The surface this nanobody covered was mostly helical, with hydrophobic side chains bordered by lysines and a few loop segments. It belonged to a bacterial four helix bundle protein. All structures and binding effects described here were computed, and none was measured in a laboratory.

Target sequence: MGEEKENVVCDKSYAFALRIVKLYKFLTEEQKEFVLAKQLLRSGTSIGANVEEAIAASSKADFVHKLNIAAKEARETSYWLRLLKDSQYLPEKAFDSIHEDCMQVRKIISKILITMKANS

Starting nanobody: QLQLVESGGGLVQPGGSLRLSCEASGSLSNVVFLAWYRQAPGKQRELVAWIVGPRGPKYADSVKGRFTISRDNAKNTVYLQMNSLRPEDTAIYYCAAIEDRGGEYTSHWGKGTPVTVSS

Backbone model:
Amino acid sequence: MGEEKENVVCDKSYAFALRIVKLYKFLTEEQKEFVLAKQLLRSGTSIGANVEEAIAASSKADFVHKLNIAAKEARETSYWLRLLKDSQYLPEKAFDSIHEDCMQVRKIISKILITMKANS
Amino acid sequence: QLQLVESGGGLVQPGGSLRLSCEASGSLSNVVFLAWYRQAPGKQRELVAWIVGPRGPKYADSVKGRFTISRDNAKNTVYLQMNSLRPEDTAIYYCAAIEDRGGEYTSHWGKGTPVTVSS
Repeated sequence: MGEEKENVVCDKSYAFALRIVKLYKFLTEEQKEFVLAKQLLRSGTSIGANVEEAIAASSKADFVHKLNIAAKEARETSYWLRLLKDSQYLPEKAFDSIHEDCMQVRKIISKILITMKANS
Repeated sequence: QLQLVESGGGLVQPGGSLRLSCEASGSLSNVVFLAWYRQAPGKQRELVAWIVGPRGPKYADSVKGRFTISRDNAKNTVYLQMNSLRPEDTAIYYCAAIEDRGGEYTSHWGKGTPVTVSS
């Protein structure tokens, strides 16, 4: 029996952060782009960091606040990824793949926030 | 489509206990968010207990220490153990889930089970 798969926001955002670190290495080592790459690294890894803080939160308010921050960081990360693609530092195939991962993390965070706010 | 059916509600005296069940029509393995909500007459629905990620359950301050959310994946069932019940816990209790359907996330809600705490 293989390991049980977790389709939770924590696992997806951490896996995305690992891909961001790899992309950062590509941008700095192969493309010699350092400034935008640093912005991407900060925002892209901050998504999962804020999800982890949300999971550790002891109150609904703190949980929601941390997930809202994670959602903000995901929107910023999408902006940096688009900018790096349109400025030709990030090949389109690589962009399509990692941007889809970013969009998936955004979707699950948004859905949790919307569902938590549901009223009758 | 995933269906959720709550049961176990009823009339109980203050200080009593109830265990609510939420049976899912399919596997919970693709569910990324599980929660219990409640709605008292004339009030907004409020989140009571929820599970997100591997770290275990979270609770509203009003029920912390008295309520326990849990899941049994083999039975596709979510539970809410309610202890030390108070009249202010009187509400219709709803189960909610977010299903991951191939990268699309859909919210599902049960129809609710009523709980009345009264002497």

Numbering is sequential along each chain, not an antibody scheme. At the start, binder V32, F33, I98 and Y105 lay along the target helix running from K107 to M116, while CDR2 covered target I55, K60 and F63. Framework residues joined in, including Y37, which hydrogen bonded to the backbone of target T115 and M116. Each variant was built on and compared with the reference, meaning the best design up to that point.

## Variant 1: G53L+R55Q

The G53L+R55Q mutant was expected to bind about as avidly as the starting design. In CDR2, R55 had formed a salt bridge with target E52 and leaned on target I55. Q55 gave up the bridge, kept I55 and reached target N7. L53 only grazed target N7 and V8, while neighboring binder P54 picked up target K5 and E6. Either the new contacts offset the salt bridge or it was worth little. Neither mutation was kept.

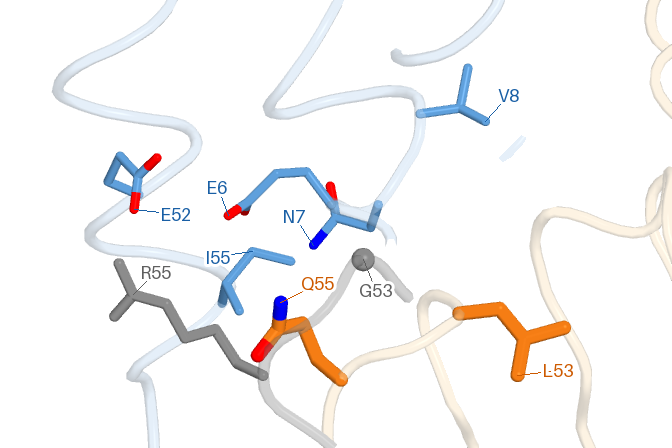
G53L and R55Q near target E6, N7, V8, E52 and I55, with old side chains in gray, new ones in orange and target residues in blue. In every panel, a dashed line is a polar contact in that particular model; a bond that most other predictions lack is treated as absent in the text.

## Variant 2: P54S

Per the model, P54S probably boosted affinity for the target. The CDR2 proline had merely brushed target C10, whereas serine hydrogen bonded to the main chain of target E6, including a backbone-to-backbone bond. Proline lacks an amide hydrogen and restricts the chain, so replacing it plausibly let the two loops pair. Binder K58 also gained contact with target A57. This became the reference.

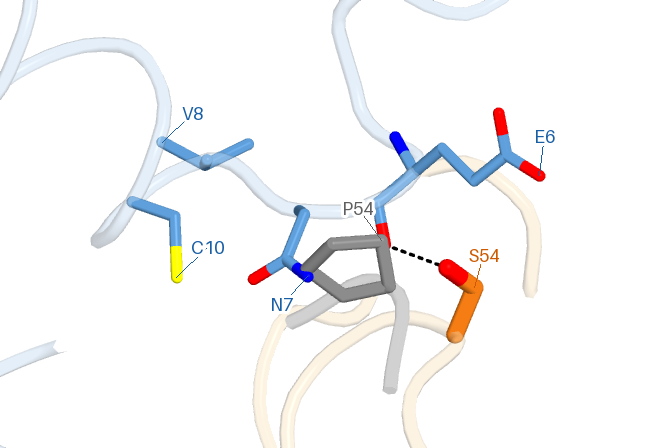
P54S beside target E6, N7, V8 and C10.

## Variant 3: S29G+Y59I

According to the prediction, S29G+Y59I bound much like the reference. CDR1 position 29 skimmed target K5 as either serine or glycine. In CDR2, I59 lost the tyrosine's faint contact with target S58, and binder K58 came off target A57. These contacts seemed to matter little, and the reference stayed.

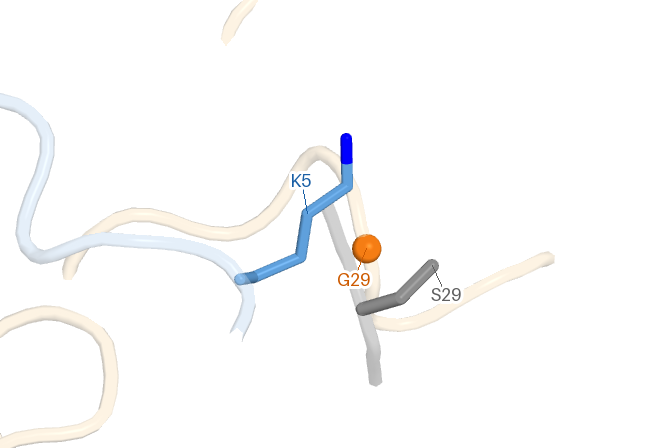
S29G beside target K5.

## Variant 4: S29Y+D100I

S29Y+D100I weakened predicted binding. Y29 lost the serine's slight contact with target K5 and found no steady partner. In CDR3, D100 had grazed target V8, and I100 grazed target K12 instead. Leaving larger, greasier side chains mostly unpaired may have been the cost, but such marginal contacts explained little. Both mutations were dropped.

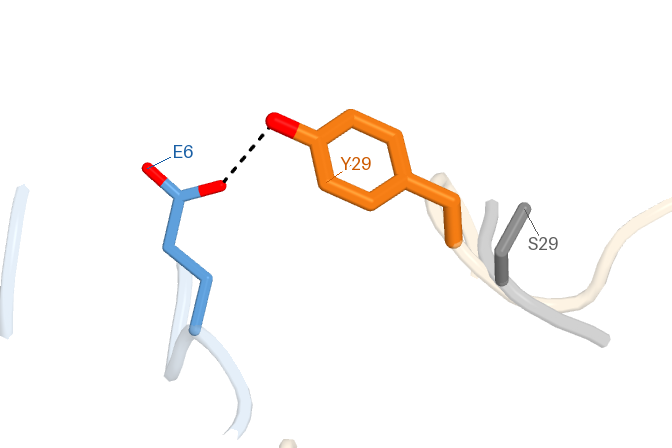
S29Y near target E6.

## Variant 5: D100E

Carrying D100E, the binder was essentially unchanged in modelled binding. The longer acid lost the light touch on target V8. Elsewhere, binder K58 gained target F63 and binder R45 left target S120. A conservative swap at the rim was apparently tolerated, though it was not carried forward.

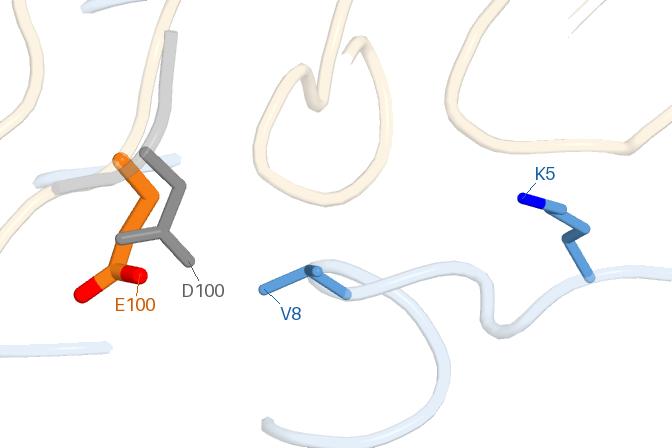
D100E near target K5 and V8.

## Variant 6: L34A+R55S

The L34A+R55S mutant was predicted to bind more avidly than the reference. S55 replaced the arginine's contacts with target N7 and I55, and its salt bridge to target E52, with a hydrogen bond to N7. A short polar residue may have suited that target loop better than a long, flexible one. Binder K58 gained target F63, the backbone of binder G103 bonded to target Q104, and binder R45 left target S120.

CDR1 position 34 had no steady target contact either way, but could have acted through the nanobody's own packing, so the credit belonged to the pair. Both entered the reference.

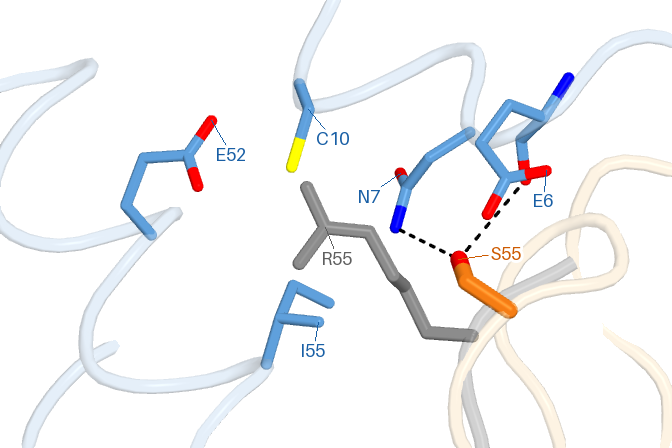
R55S among target E6, N7, C10, E52 and I55.

## Variant 7: S29G

Per the model, S29G alone probably did not alter affinity. S29 had no stable partner in this reference, and glycine only just reached target E6. As in variant 3, the serine side chain looked dispensable. The reference was retained.

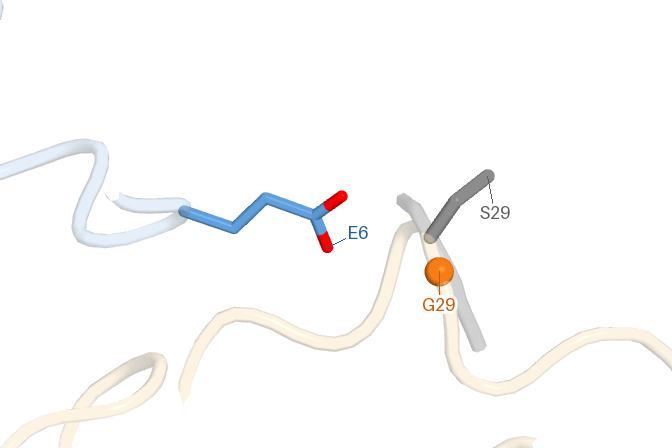
S29G near target E6.

## Variant 8: I98L+G103A

According to the prediction, I98L+G103A bound far worse than the reference. In CDR3, I98 had rested against target K111, I112 and T115, and leucine lost T115. The backbone hydrogen bond from binder position 103 moved from target Q104 to K107, and the salt bridge between binder E104 and target K107 disappeared. Altered branching at 98, lost glycine flexibility at 103, or both may have reseated the loop on the helix. The pair was discarded.

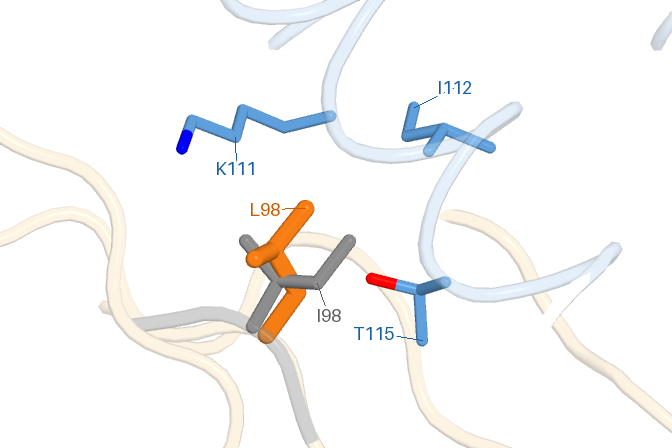
I98L against target K111, I112 and T115.

## Variant 9: Y105W

Y105W had no appreciable effect on computed binding. The larger CDR3 ring kept the tyrosine's contacts with target K107, I108 and K111 and added target K12 and Q104, but binder E104 lost its salt bridge to K107. Gain and loss may have cancelled. Tyrosine stayed in the reference.

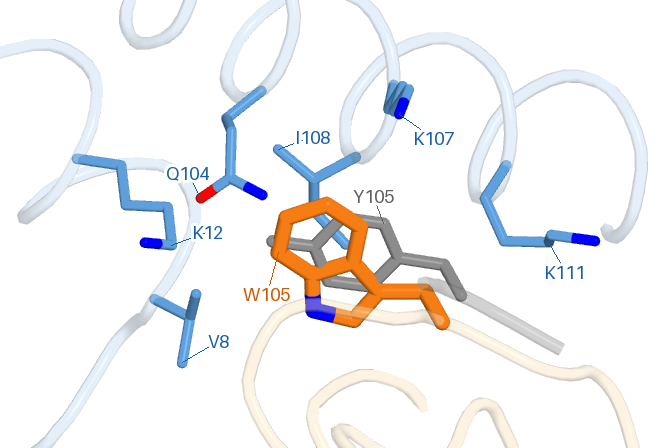
Y105W among target V8, K12, Q104, K107, I108 and K111.

## Variant 10: G56P+K58I

Carrying G56P+K58I, the binder was improved in predicted binding. K58 had touched target I55, A57 and F63 and hydrogen bonded to the backbone of the first two. I58 kept only F63, and position 56 had no steady contact before or after. Binder Y37 regained its bond to the target M116 backbone, while binder G103 lost its bond to target Q104.

Isoleucine may have made a better hydrophobic partner for F63, with no charge to desolvate, and proline may have stiffened CDR2 in a useful shape. Their effects were not separated, and both joined the reference.

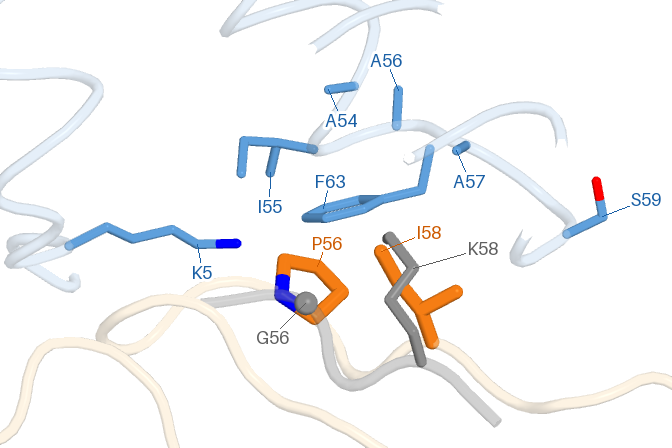
G56P and K58I near target K5, A54, I55, A56, A57, S59 and F63.

## Variant 11: S107M

The S107M mutant was expected to bind less avidly than the reference. The CDR3 serine had hydrogen bonded to target T115, which methionine could only lie against. Framework contacts went too: Y37 with the target M116 backbone, R45 with target N119, and L47 with target K60. That suggested the longer side chain both removed a polar bond and nudged the framework away. It was not kept.

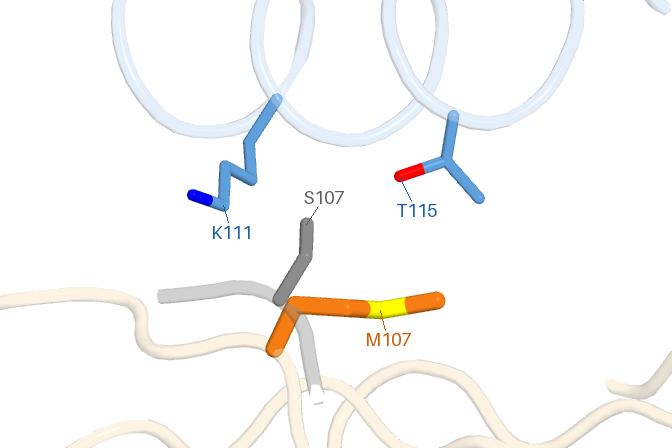
S107M beside target K111 and T115.

## Variant 12: F33M+V52L

Per the model, F33M+V52L probably lowered affinity. The CDR1 phenylalanine had spanned target I112, T115 and M116, whereas methionine reached only M116. In CDR2, L52 kept target F63 and gained V9 and I112, but lost target I55 and the backbone hydrogen bond to target N7. Losing either the broad ring or the loop pairing could have accounted for the decline. The reference stood.

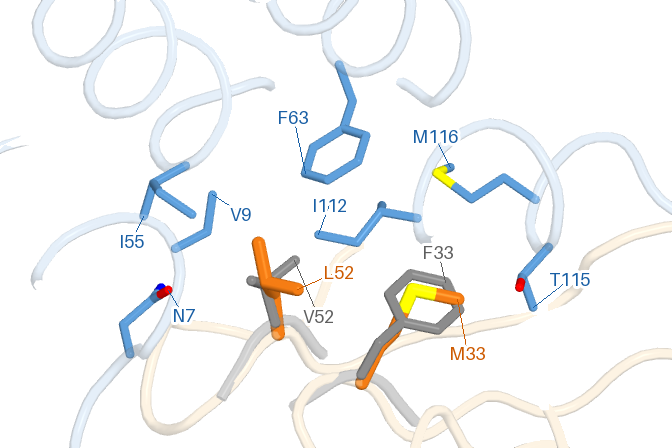
F33M and V52L among target N7, V9, I55, F63, I112, T115 and M116.

## Variant 13: V52I+I58N

According to the prediction, V52I+I58N bound worse than the reference. The contacts did not show why. I52 kept all the valine's partners and added target I112, N58 still met target F63, and binder Q39 gained a hydrogen bond to target S120. A polar amide may have suited F63 poorly, or the extra methyl at 52 may have crowded the site. Neither was adopted.

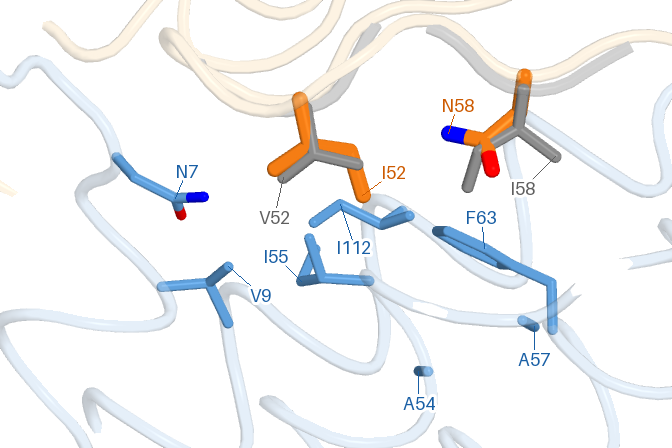
V52I and I58N among target N7, V9, A54, I55, A57, F63 and I112.

## Variant 14: A34L+V52I

A34L+V52I weakened modelled binding. The restored L34 again had no steady target contact. I52 kept the valine's interactions and added packing against target N7 and I112, and binder S54 settled against target E6, so lost contacts were not the explanation. Every variant that enlarged V52 fared worse, hinting at a tight site, although each carried a second mutation. Here that mutation also undid half of variant 6. The pair was set aside.

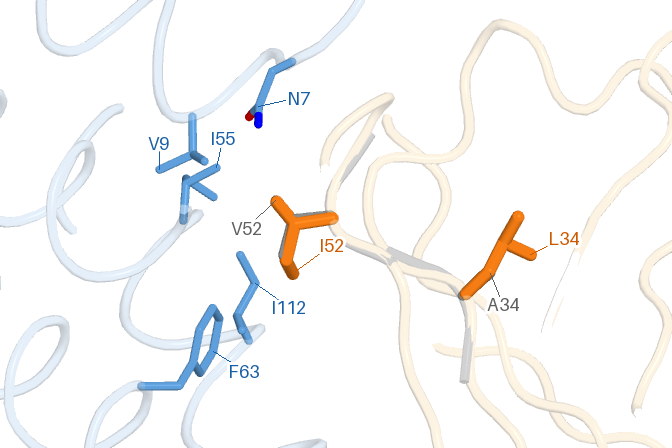
A34L and V52I, shown with target N7, V9, I55, F63 and I112.

## Variant 15: V32W+I58D

Carrying V32W+I58D, the binder was severely impaired in predicted binding. The complex could not be modelled reliably, so only the old contacts offered clues. V32 in CDR1 had nestled against target V8 and I108, where tryptophan was probably too bulky. I58 had covered target F63, an unlikely partner for a carboxylate. Either could have been responsible, and neither was kept.

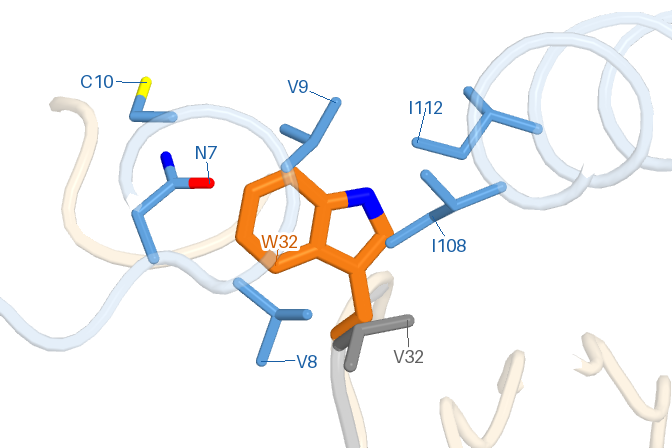
V32W laid onto the reference pose, near target N7, V8, V9, C10, I108 and I112.

## Variant 16: W50G+G103L

The W50G+G103L mutant was expected to bind far less avidly than the reference. Its placement on the target was too uncertain to read contacts from. W50 in CDR2 had bridged target K60, F63 and M116, and glycine presumably left a hollow there. G103 had only skimmed target Q104, but leucine might have distorted CDR3, which would also fit variant 8. The reference was unchanged.

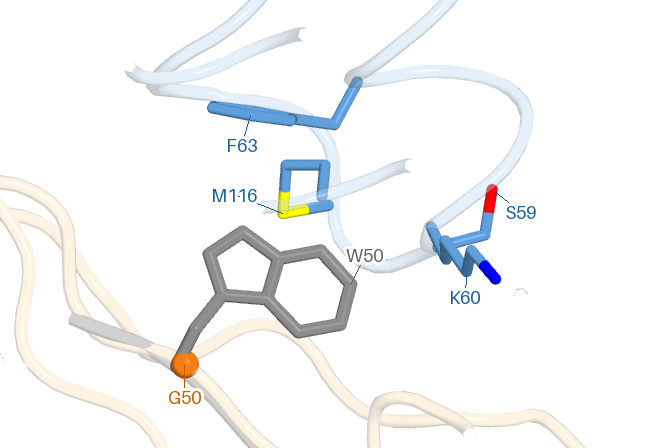
W50G beside target S59, K60, F63 and M116.

## The resulting design and the target's preferences

The best design was variant 10, which carried L34A+P54S+R55S+G56P+K58I relative to the start. Its predicted binding was far better than the starting nanobody's, with moderate confidence in the modelled interface.

Final sequence: QLQLVESGGGLVQPGGSLRLSCEASGSLSNVVFAAWYRQAPGKQRELVAWIVGSSPPIYADSVKGRFTISRDNAKNTVYLQMNSLRPEDTAIYYCAAIEDRGGEYTSHWGKGTPVTVSS

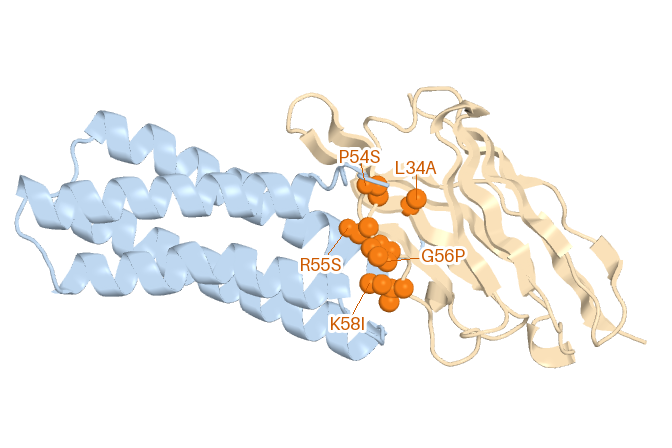
The whole final complex, with the target in pale blue, the binder in pale orange and side chains that differ from the start as orange spheres.

The predictions favored a closely fitted hydrophobic center. Binder F33 and W50 supplied aromatic rings over target F63, I112 and M116. Around them sat branched aliphatic residues: V32 on target V8 and I108, V52 on target I55 and F63, I58 on F63, and I98 on target K111, I112 and T115. Binder position 105 accepted either tyrosine or tryptophan.

At the edges, the predictions favored hydrogen bonds from small residues, with binder S54 and S55 pairing with target E6 and N7, and binder S107 with target T115. Framework Y37 bonded to the target backbone at T115 and M116. The salt bridge to target E52 appeared expendable.

They disfavored variants that enlarged binder V32, V52, G103 or S107, removed the rings at 33 or 50, changed the branching at 98, made 58 polar, or put bulky hydrophobic residues at rim positions 29 and 100. Of these, only S107M was tested alone, so the rest remained inferences from paired mutations.